# Designing a nanobody against sulfur reduction protein DsrE

The target, DsrE: MSDLKLVLHVSEADRWHAALGNLVNLTALDDVPDVRVVANGSAVYVLQGEHDQLSHMAKAAAKGVVFQVCQNSLKAHDIPEKALPEWAATVPNGVLALAEAQQGGFAYIKP

The starting nanobody (numbered sequentially, not by an antibody scheme): EVQLVESGGGLVQTGDSLRLSCAASGSTFDYWLEAWFRQAPGKQRELVARVEGDDAPSYADFAKVRFTISRDTAKQTVYLQMSSLRPEDTAVYYCAVWNPTGRYWGQGTQVTVSS

Predicted structure:
């Protein structure tokens, strides 16, 4: 299994197209790295409802990508946690989740 | 270093049940995400089931009715109960756990379902 660890930081809703392109390429590898996605800011708005980008996120999650959604950002956008898909996790503070991942050796990528 | 050991696989007939186990060692059982994946010959590894903390588990569509993930934190063990097995369930099954510092895979256990 790959030793690479990547944390993708998506903070703006309009950056999901780039982040998803990265995820498609990363999850197509024979040995998929440990990939986490931390969503905060306006990016959290995209993680609700039903739409093509959310379907692509679900495919990445099914391949082992971990999605971490900032609770503070959800509150700021009046999004209840139950509106998130089942495969998405919440973290209290997205910035702290990013810091903890980097302390654990994750490479920080901002798509 | 966290080590995971899967067990419970084997050769079974269509319609049978199996219970897979994944025992964790090397650290306390303090993972925030546990999952089972499977990989059939020539295919990519795919999610079967996952559970995060005390939340309700989630399942891939093919597993939703027939498989159940559970855990016993006292024994540091994650289970996958599989019922109504079909030939298309034939695969190596892997457990995986995540904590803040990484993702950890077991070595896999073979499940073979004959018609």
């Amino acid at each position: 299994m790959s030793d690479l660890k990547l944390v993708l930081h998506v903070s703006e809703a309009d950056r999901w197209h780039a982040a998803l392109g990265n995820l498609v390429n990363l999850t197509a590898l024979d040995d998929v790295p440990d990939v986490r996605v931390v969503a905060n800011g306006s990016a959290v708005y995209v993680l609700q409802g039903e739409h093509d980008q959310l379907s692509h996120m679900a495919k990445a999650a099914a391949k082992g990508v971990v999605f971490q959604v900032c609770q503070n950002s959800l509150k700021a956008h009046d999004i209840p946690e139950k509106a998130l898909p089942e495969w998405a996790a919440t973290v209290p503070n997205g910035v702290l989740a990013l810091a903890e991942a980097q302390q654990g050796g994750f490479a920080y990528i901002k798509p | 270093e966290v080590q995971l050991v899967e067990s419970g696989g084997g050769l079974v007939q269509t319609g049978d049940s199996l219970r897979l186990s994944c025992a964790a060692s090397g650290s306390t059982f303090d993972y925030w995400l546990e999952a089972w994946f499977r990989q059939a010959p020539g295919k990519q590894r795919e999610l079967v089931a996952r559970v995060e903390g005390d939340d309700a588990p989630s399942y891939a569509d093919f597993a939703k009715v027939r498989f159940t993930i559970s855990r016993d934190t006292a024994k540091q063990t994650v289970y996958l109960q599989m019922s109504s097995l079909r030939p298309e369930d034939t695969a190596v099954y892997y457990c995986a756990v995540w904590n803040p510092t990484g993702r950890y895979w077991g070595q896999g256990t073979q499940v073979t379902v004959s018609s």

Every structure and outcome here is a computed prediction about the binding interface, and none has been measured.

## Round 1

Does the nanobody gain or lose affinity with S58V, G102S and R103Y together? It is predicted to lose a great deal, so the starting design remains the running best.

Before the change, the binder's Ser58 in CDR2 rests against the target's Glu86, and the backbone of Gly102 in CDR3 hydrogen-bonds to the target's Arg36. Next door, Arg103 hydrogen-bonds to the backbone of the target's Val32 and Pro33, and lies against Asp34, bonding to it through its own backbone. The variant has no reliable binding pose, and we cannot yet single out a cause.

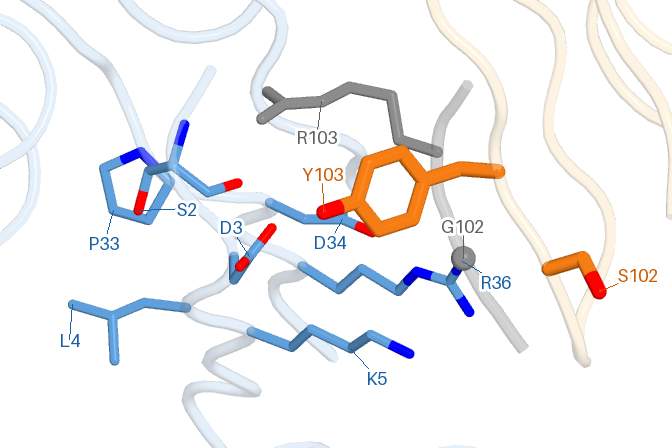
R103Y and G102S laid onto the earlier design's pose near the target's Lys5, Pro33, Asp34 and Arg36, with old side chains gray, new ones orange and target residues blue. Throughout, dashed lines are the polar contacts of just the one model drawn; a bond that most other predictions lack is treated as absent in the text.

## Round 2

How would you describe the impact of D55G, A56K and T101S on binding? Positive, by prediction, and all three enter the running best.

In CDR2, position 55 makes no lasting contact with either residue, while Lys56 now grazes the target's Glu86, which alanine did not. In CDR3, Ser101 keeps threonine's backbone hydrogen bond to the target's Lys5. Removing a negative charge and adding a positive one near a glutamate could help, though no substitution is tested alone.

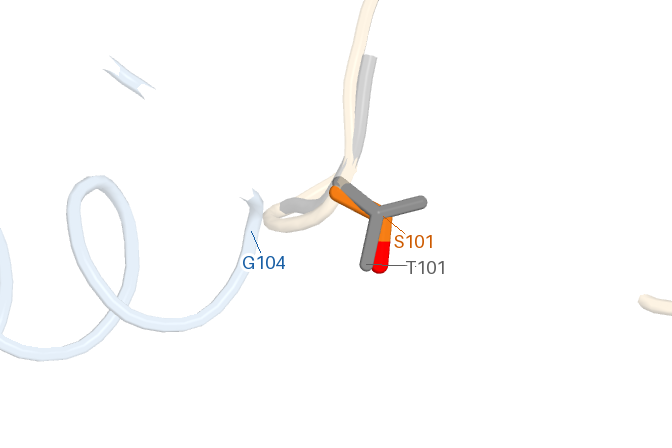
T101S beside the target's Gly104.

## Round 3

Would W32F strengthen the binder's grip on the target? Yes, the model expects it to, and Phe32 is carried forward.

Going into this round, Trp32 in CDR1 lies against the target's Arg36, and phenylalanine does the same. Either aromatic ring suits the flat, charged end of an arginine. The smaller one may fit more comfortably, but the contacts alone do not explain the gain.

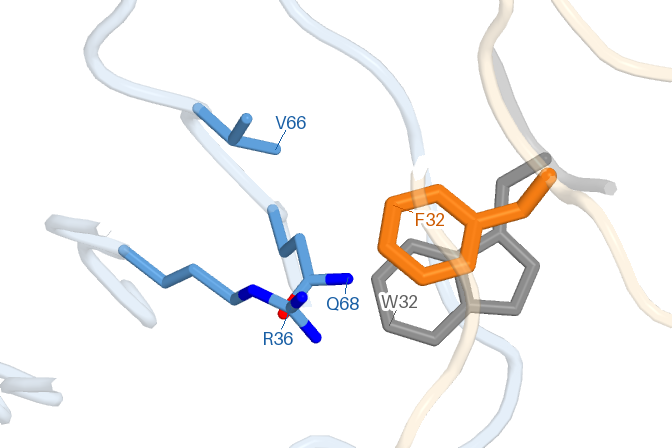
W32F with the target's Arg36, Val66 and Gln68.

## Round 4

Is P100S deleterious to binding? No, it is predicted to be neutral, and the running best keeps its proline.

The backbone of Pro100 in CDR3 hydrogen-bonds to the target's Arg36. Serine gives up that bond and only brushes the target's Arg36, Glu100, Ala101, Gly104 and Phe106. Apparently neither the bond nor proline's rigidity is essential here.

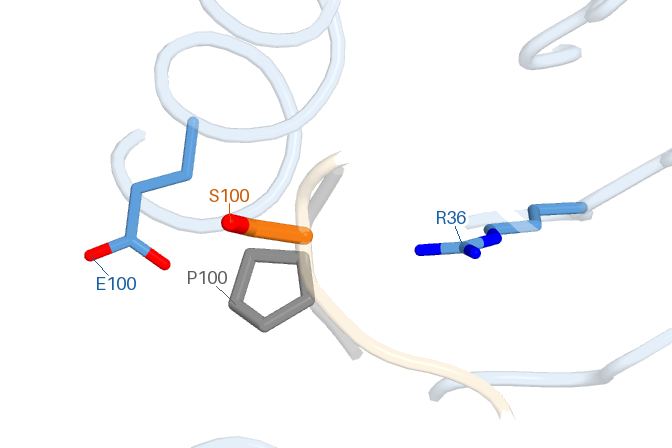
P100S near the target's Arg36 and Glu100.

## Round 5

Do S58G, P100K and R103K together raise or lower affinity? They lower the predicted affinity sharply, and none is kept.

With no credible pose, we can only consider what is put at risk: the binder's Ser58 against the target's Glu86, Pro100's bond to Arg36, and Arg103's hold on Val32, Pro33 and Asp34. Lysine preserves the charge at 103 but lacks arginine's broad array of hydrogen-bond donors. That may matter, although the other substitutions cloud the comparison.

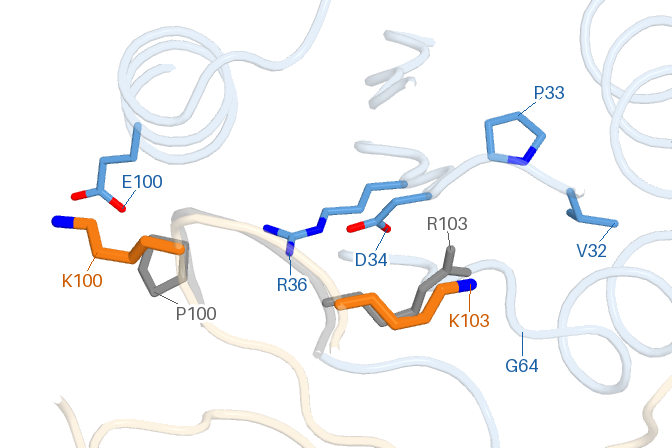
R103K and P100K near the target's Val32, Pro33, Asp34, Arg36 and Glu100.

## Round 6

What impact would you expect from P100Q? A negligible one, the prediction says, so proline stays.

In place of proline's backbone bond to the target's Arg36, glutamine reaches the target's helical Glu100, leaning on it and hydrogen-bonding to its backbone. Elsewhere, the binder's Leu33 loses its contact with the target's Val66. The gains and losses may simply cancel: a new hydrogen bond need not make a better design.

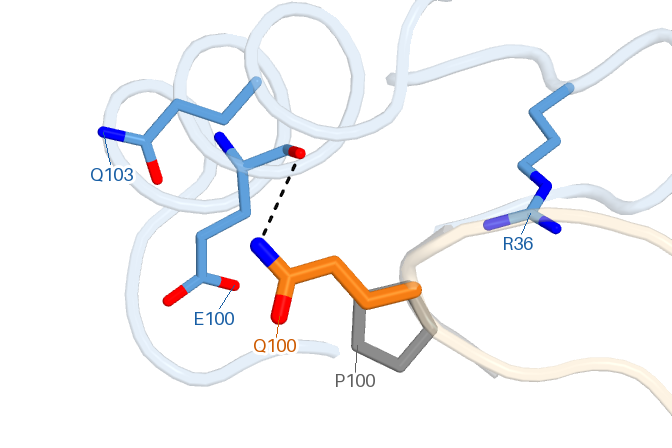
P100Q with the target's Arg36, Glu100 and Gln103.

## Round 7

Would R103H tighten the grip? No, the modelled grip is far weaker, and the running best retains arginine.

Here position 103 changes alone, and that is enough to leave the nanobody without a dependable pose. Arginine is long and positively charged, well suited to bonding with the backbone carbonyls of the target's Val32 and Pro33 while lying beside the acidic Asp34. Histidine, shorter and mostly uncharged, probably cannot do both jobs.

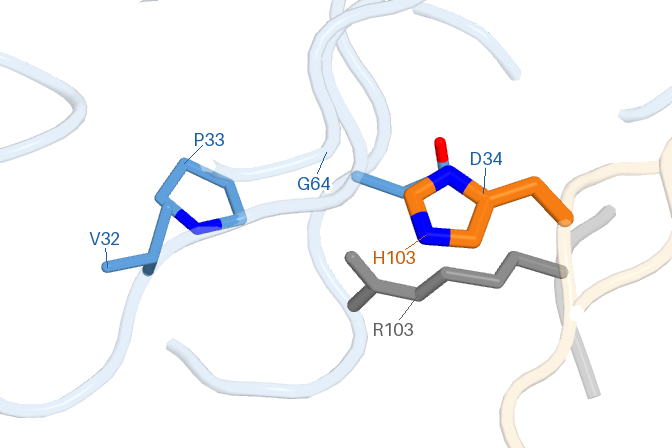
R103H near the target's Val32, Pro33, Asp34 and Gly64.

## Round 8

Does P57T harm binding? No, it is predicted to be advantageous, and Thr57 joins the running best.

Pro57 in CDR2 has no persistent contact with the target, and threonine makes only a glancing one with the target's Glu86. So light a touch hardly explains the improvement. Replacing proline may let the binder's loop settle more favorably.

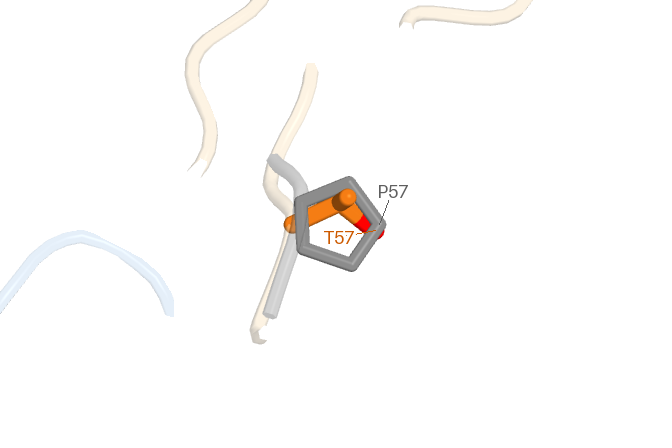
P57T, with no target residue close enough to be drawn.

## Round 9

Is affinity gained or lost with F32N, S101G and R103S? Much of it is lost in the prediction, and the running best stands.

No trustworthy pose emerges. The substitutions remove the ring that the binder's Phe32 sets against the target's Arg36, loosen the backbone where Ser101 bonds to the target's Lys5, and cut Arg103 down to a side chain probably too short to reach the target's Val32 and Pro33. Losing arginine could be enough, given round 7, but the others may contribute.

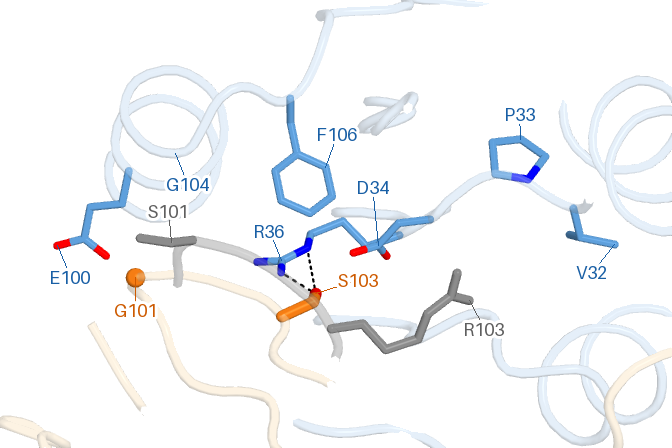
R103S and S101G near the target's Val32, Pro33, Asp34, Arg36 and Phe106.

## Round 10

How would you rate the effect of T57R, G102N and R103D? Strongly negative, according to the model, and all three are dropped.

This time there is a pose to inspect. The binder's Arg57 loses threonine's light touch on the target's Glu86, while Asn102 keeps the backbone bond to Arg36. Asp103 forms a salt bridge with the target's Arg36 and presses on Phe106 and Asp34, but it gives up arginine's hydrogen bonds and puts its negative charge next to that of Asp34.

The surroundings shift too. The binder's Pro100 and Ser101 pick up the target's Glu100, and its Trp105 bonds to Asp34. Meanwhile its Gln44, Lys56 and Ser101 lose hydrogen bonds to the target's Leu29, Ala88 and Lys5, respectively. Repulsion and lost bonds plausibly outweigh the new contacts.

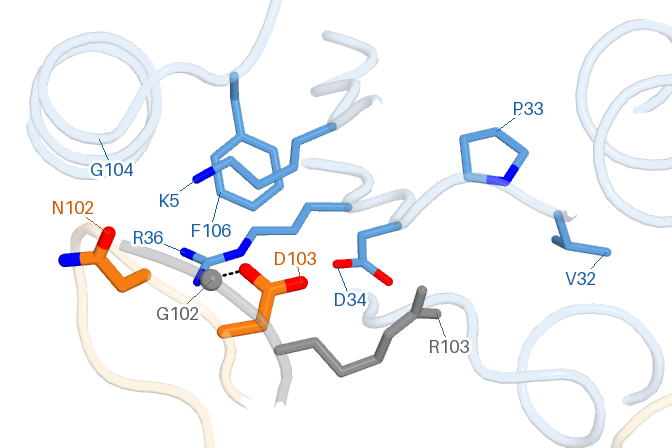
R103D and G102N with the target's Lys5, Val32, Pro33, Asp34, Arg36 and Phe106.

## Round 11

Would S58G, G102E and R103Y make the binder hold on more firmly? No, its predicted hold weakens greatly, and nothing is carried forward.

The variant finds no convincing pose. Glycine removes the side chain that meets the target's Glu86, and glutamate adds bulk and charge where the binder's Gly102 bonds to the target's Arg36. Tyrosine at 103 offers a lone hydroxyl and no positive charge, probably a poor stand-in for arginine, though we never see it alone.

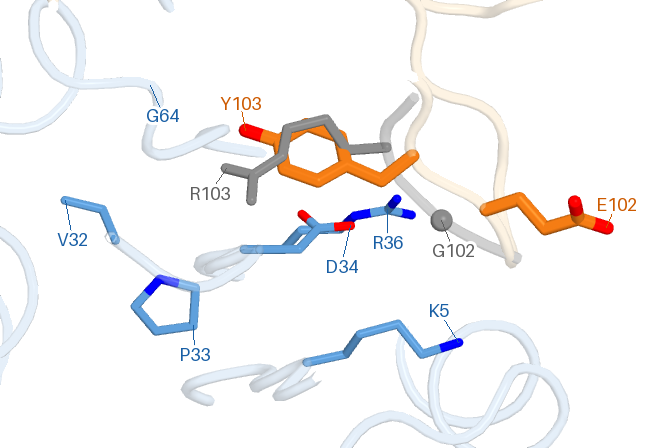
R103Y and G102E laid onto the earlier design's pose near the target's Lys5, Val32, Pro33, Asp34 and Arg36.

## Round 12

Is N99D detrimental? No, its computed effect is neutral, and Asn99 remains in the running best.

This CDR3 residue hydrogen-bonds to the target's Arg36 through its backbone, and aspartate does likewise. A main-chain bond can survive a change of side chain, which probably explains the tolerance. The added negative charge forms no salt bridge with that arginine.

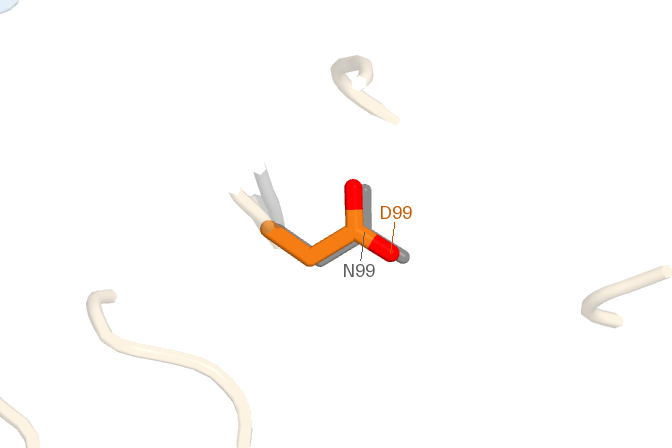
N99D, with no target residue close enough to be drawn.

## Round 13

Does affinity rise or fall with R50L, S58P and W98L? It is predicted to fall steeply, so the running best is unchanged.

In CDR2, Arg50 lies against the target's Trp87 and hydrogen-bonds to its backbone, and Ser58 meets Glu86. In CDR3, Trp98 rests on the target's Val66. Leucine cannot supply arginine's side-chain bond or match tryptophan's broad surface, and proline constrains the backbone. Any of these could matter, and without a reliable pose we cannot divide the blame.

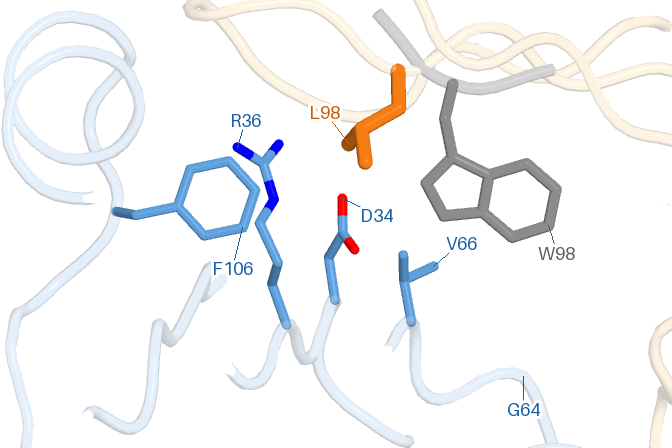
W98L near the target's Asp34, Arg36, Gly64, Val66 and Phe106.

## Round 14

How much difference does D30S make to binding? Next to none is predicted, and it is not adopted.

Neither aspartate nor serine at this CDR1 position keeps up a contact with the target. Removing a charge away from the interface seems to matter little.

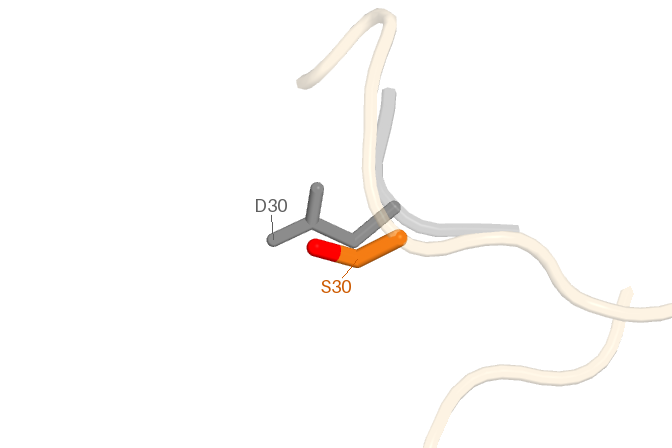
D30S, with no target residue close enough to be drawn.

## Round 15

Would P100S strengthen the grip now that the binder carries Thr57? No, predicted binding stays roughly where it was, and Pro100 is retained.

In the current running best, proline itself only skims the target's Arg36, Glu100, Ala101, Gly104 and Phe106, and serine skims the same residues. As in round 4, the target appears to ask little of this side chain.

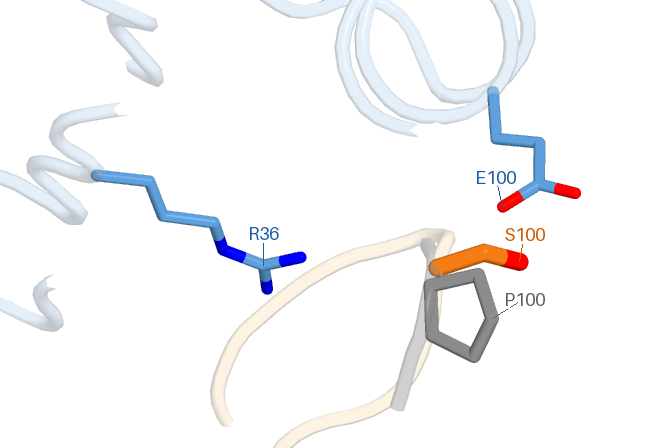
P100S beside the target's Arg36 and Glu100.

## Round 16

Is E52D bad for binding? No, it comes out neutral in the prediction, and the running best keeps glutamate.

Glu52 in CDR2 leans on the target's Ala89. Aspartate has the same charge but is a carbon shorter, and only just reaches it. The fuller contact appears to contribute little.

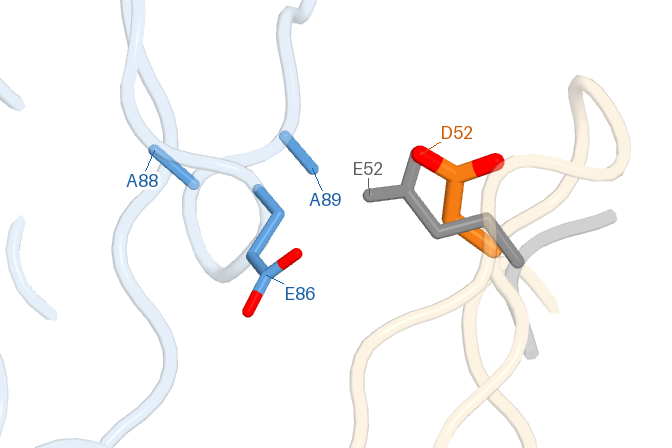
E52D with the target's Glu86, Ala88 and Ala89.

## Round 17

Do S58R, N99T and R103K bring a gain or a loss of affinity? A large predicted loss, and the running best holds.

There is no dependable pose. Arginine at 58 might seem a match for the target's Glu86, but it is much bulkier than serine, and threonine at 99 adds branching beside the backbone that bonds to the target's Arg36. As in round 5, lysine at 103 accompanies a severe decline. This suggests, without isolating the cause, that charge alone cannot replace arginine's bonds to the target's Val32 and Pro33.

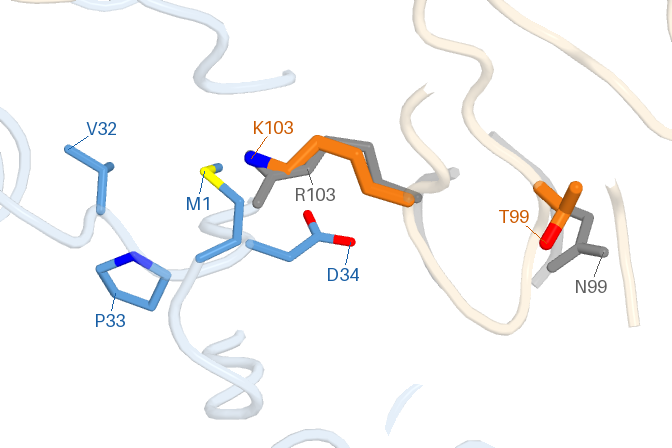
R103K and N99T near the target's Met1, Val32, Pro33 and Asp34.

## Round 18

How would you describe the effect of E34M, G53S and S58A? Positive, in the model, and the variant becomes the running best.

The binder's positions 34 in CDR1 and 53 in CDR2 have no sustained target contact before or after. Ala58 keeps serine's contact with the target's Glu86 and adds one with Trp87, whose nonpolar ring suits a methyl group. That is the visible change, but the other substitutions could help by shaping the loops. Every earlier change at 58 came with the loss of Arg103 or of Arg50 and Trp98, so those rounds never showed that serine was needed.

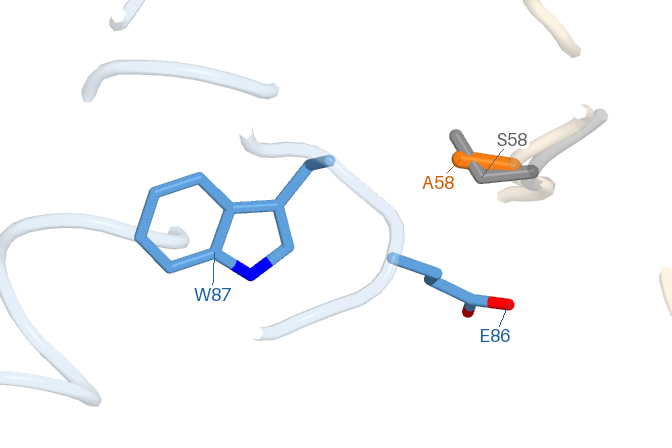
S58A with the target's Glu86 and Trp87.

## The final design and what DsrE asks of a binder

The best design overall carries W32F, E34M, G53S, D55G, A56K, P57T, S58A and T101S. It is predicted to bind far better than the start, with a confidently modelled interface.

Its sequence: EVQLVESGGGLVQTGDSLRLSCAASGSTFDYFLMAWFRQAPGKQRELVARVESDGKTAYADFAKVRFTISRDTAKQTVYLQMSSLRPEDTAVYYCAVWNPSGRYWGQGTQVTVSS

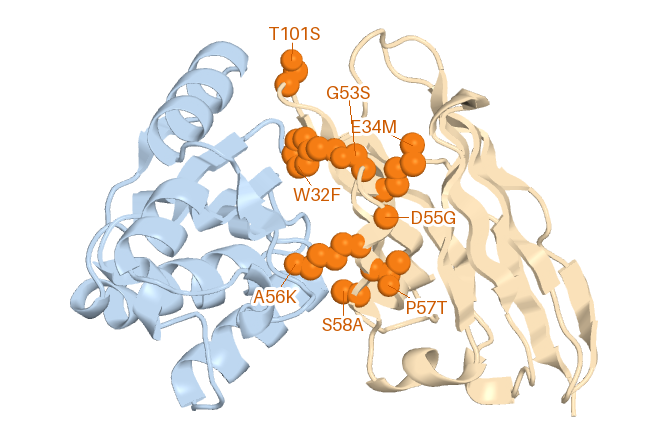
The whole final complex, with the target pale blue, the binder pale orange and side chains that differ from the start as orange spheres.

The predictions most clearly favor arginine at the binder's position 103, bonded to the target's Val32 and Pro33 and lying against Asp34. The rest of CDR3 works largely through its backbone, with Asn99 and Gly102 bonding to the target's Arg36, and Ser101 to Lys5. Phenylalanine is preferred to tryptophan at the binder's position 32, against Arg36, while its hydrophobic Leu33 and Trp98 cover the target's Val66.

Along the target's loop from Glu86 to Ala88, the favored design uses Arg50 against Trp87, Lys56 against Glu86 and bonded to the backbone of Ala88, threonine in place of proline at 57, and a small alanine at 58. The framework takes part as well, though it is never varied: the binder's Lys64 forms a salt bridge with Glu86, its Gln44 bonds to Thr27 and Lys63, its Leu47 meets Ala62, and its Phe37 rests on Gly64.

The binder's positions 30, 52, 99 and 100 tolerate the single substitutions tried, with no predicted gain. The predictions argue against replacing Arg103, whether with histidine alone or with lysine, tyrosine, serine or aspartate in the combinations tested, and against changing Arg50, Ser58 and Trp98 together to leucine, proline and leucine.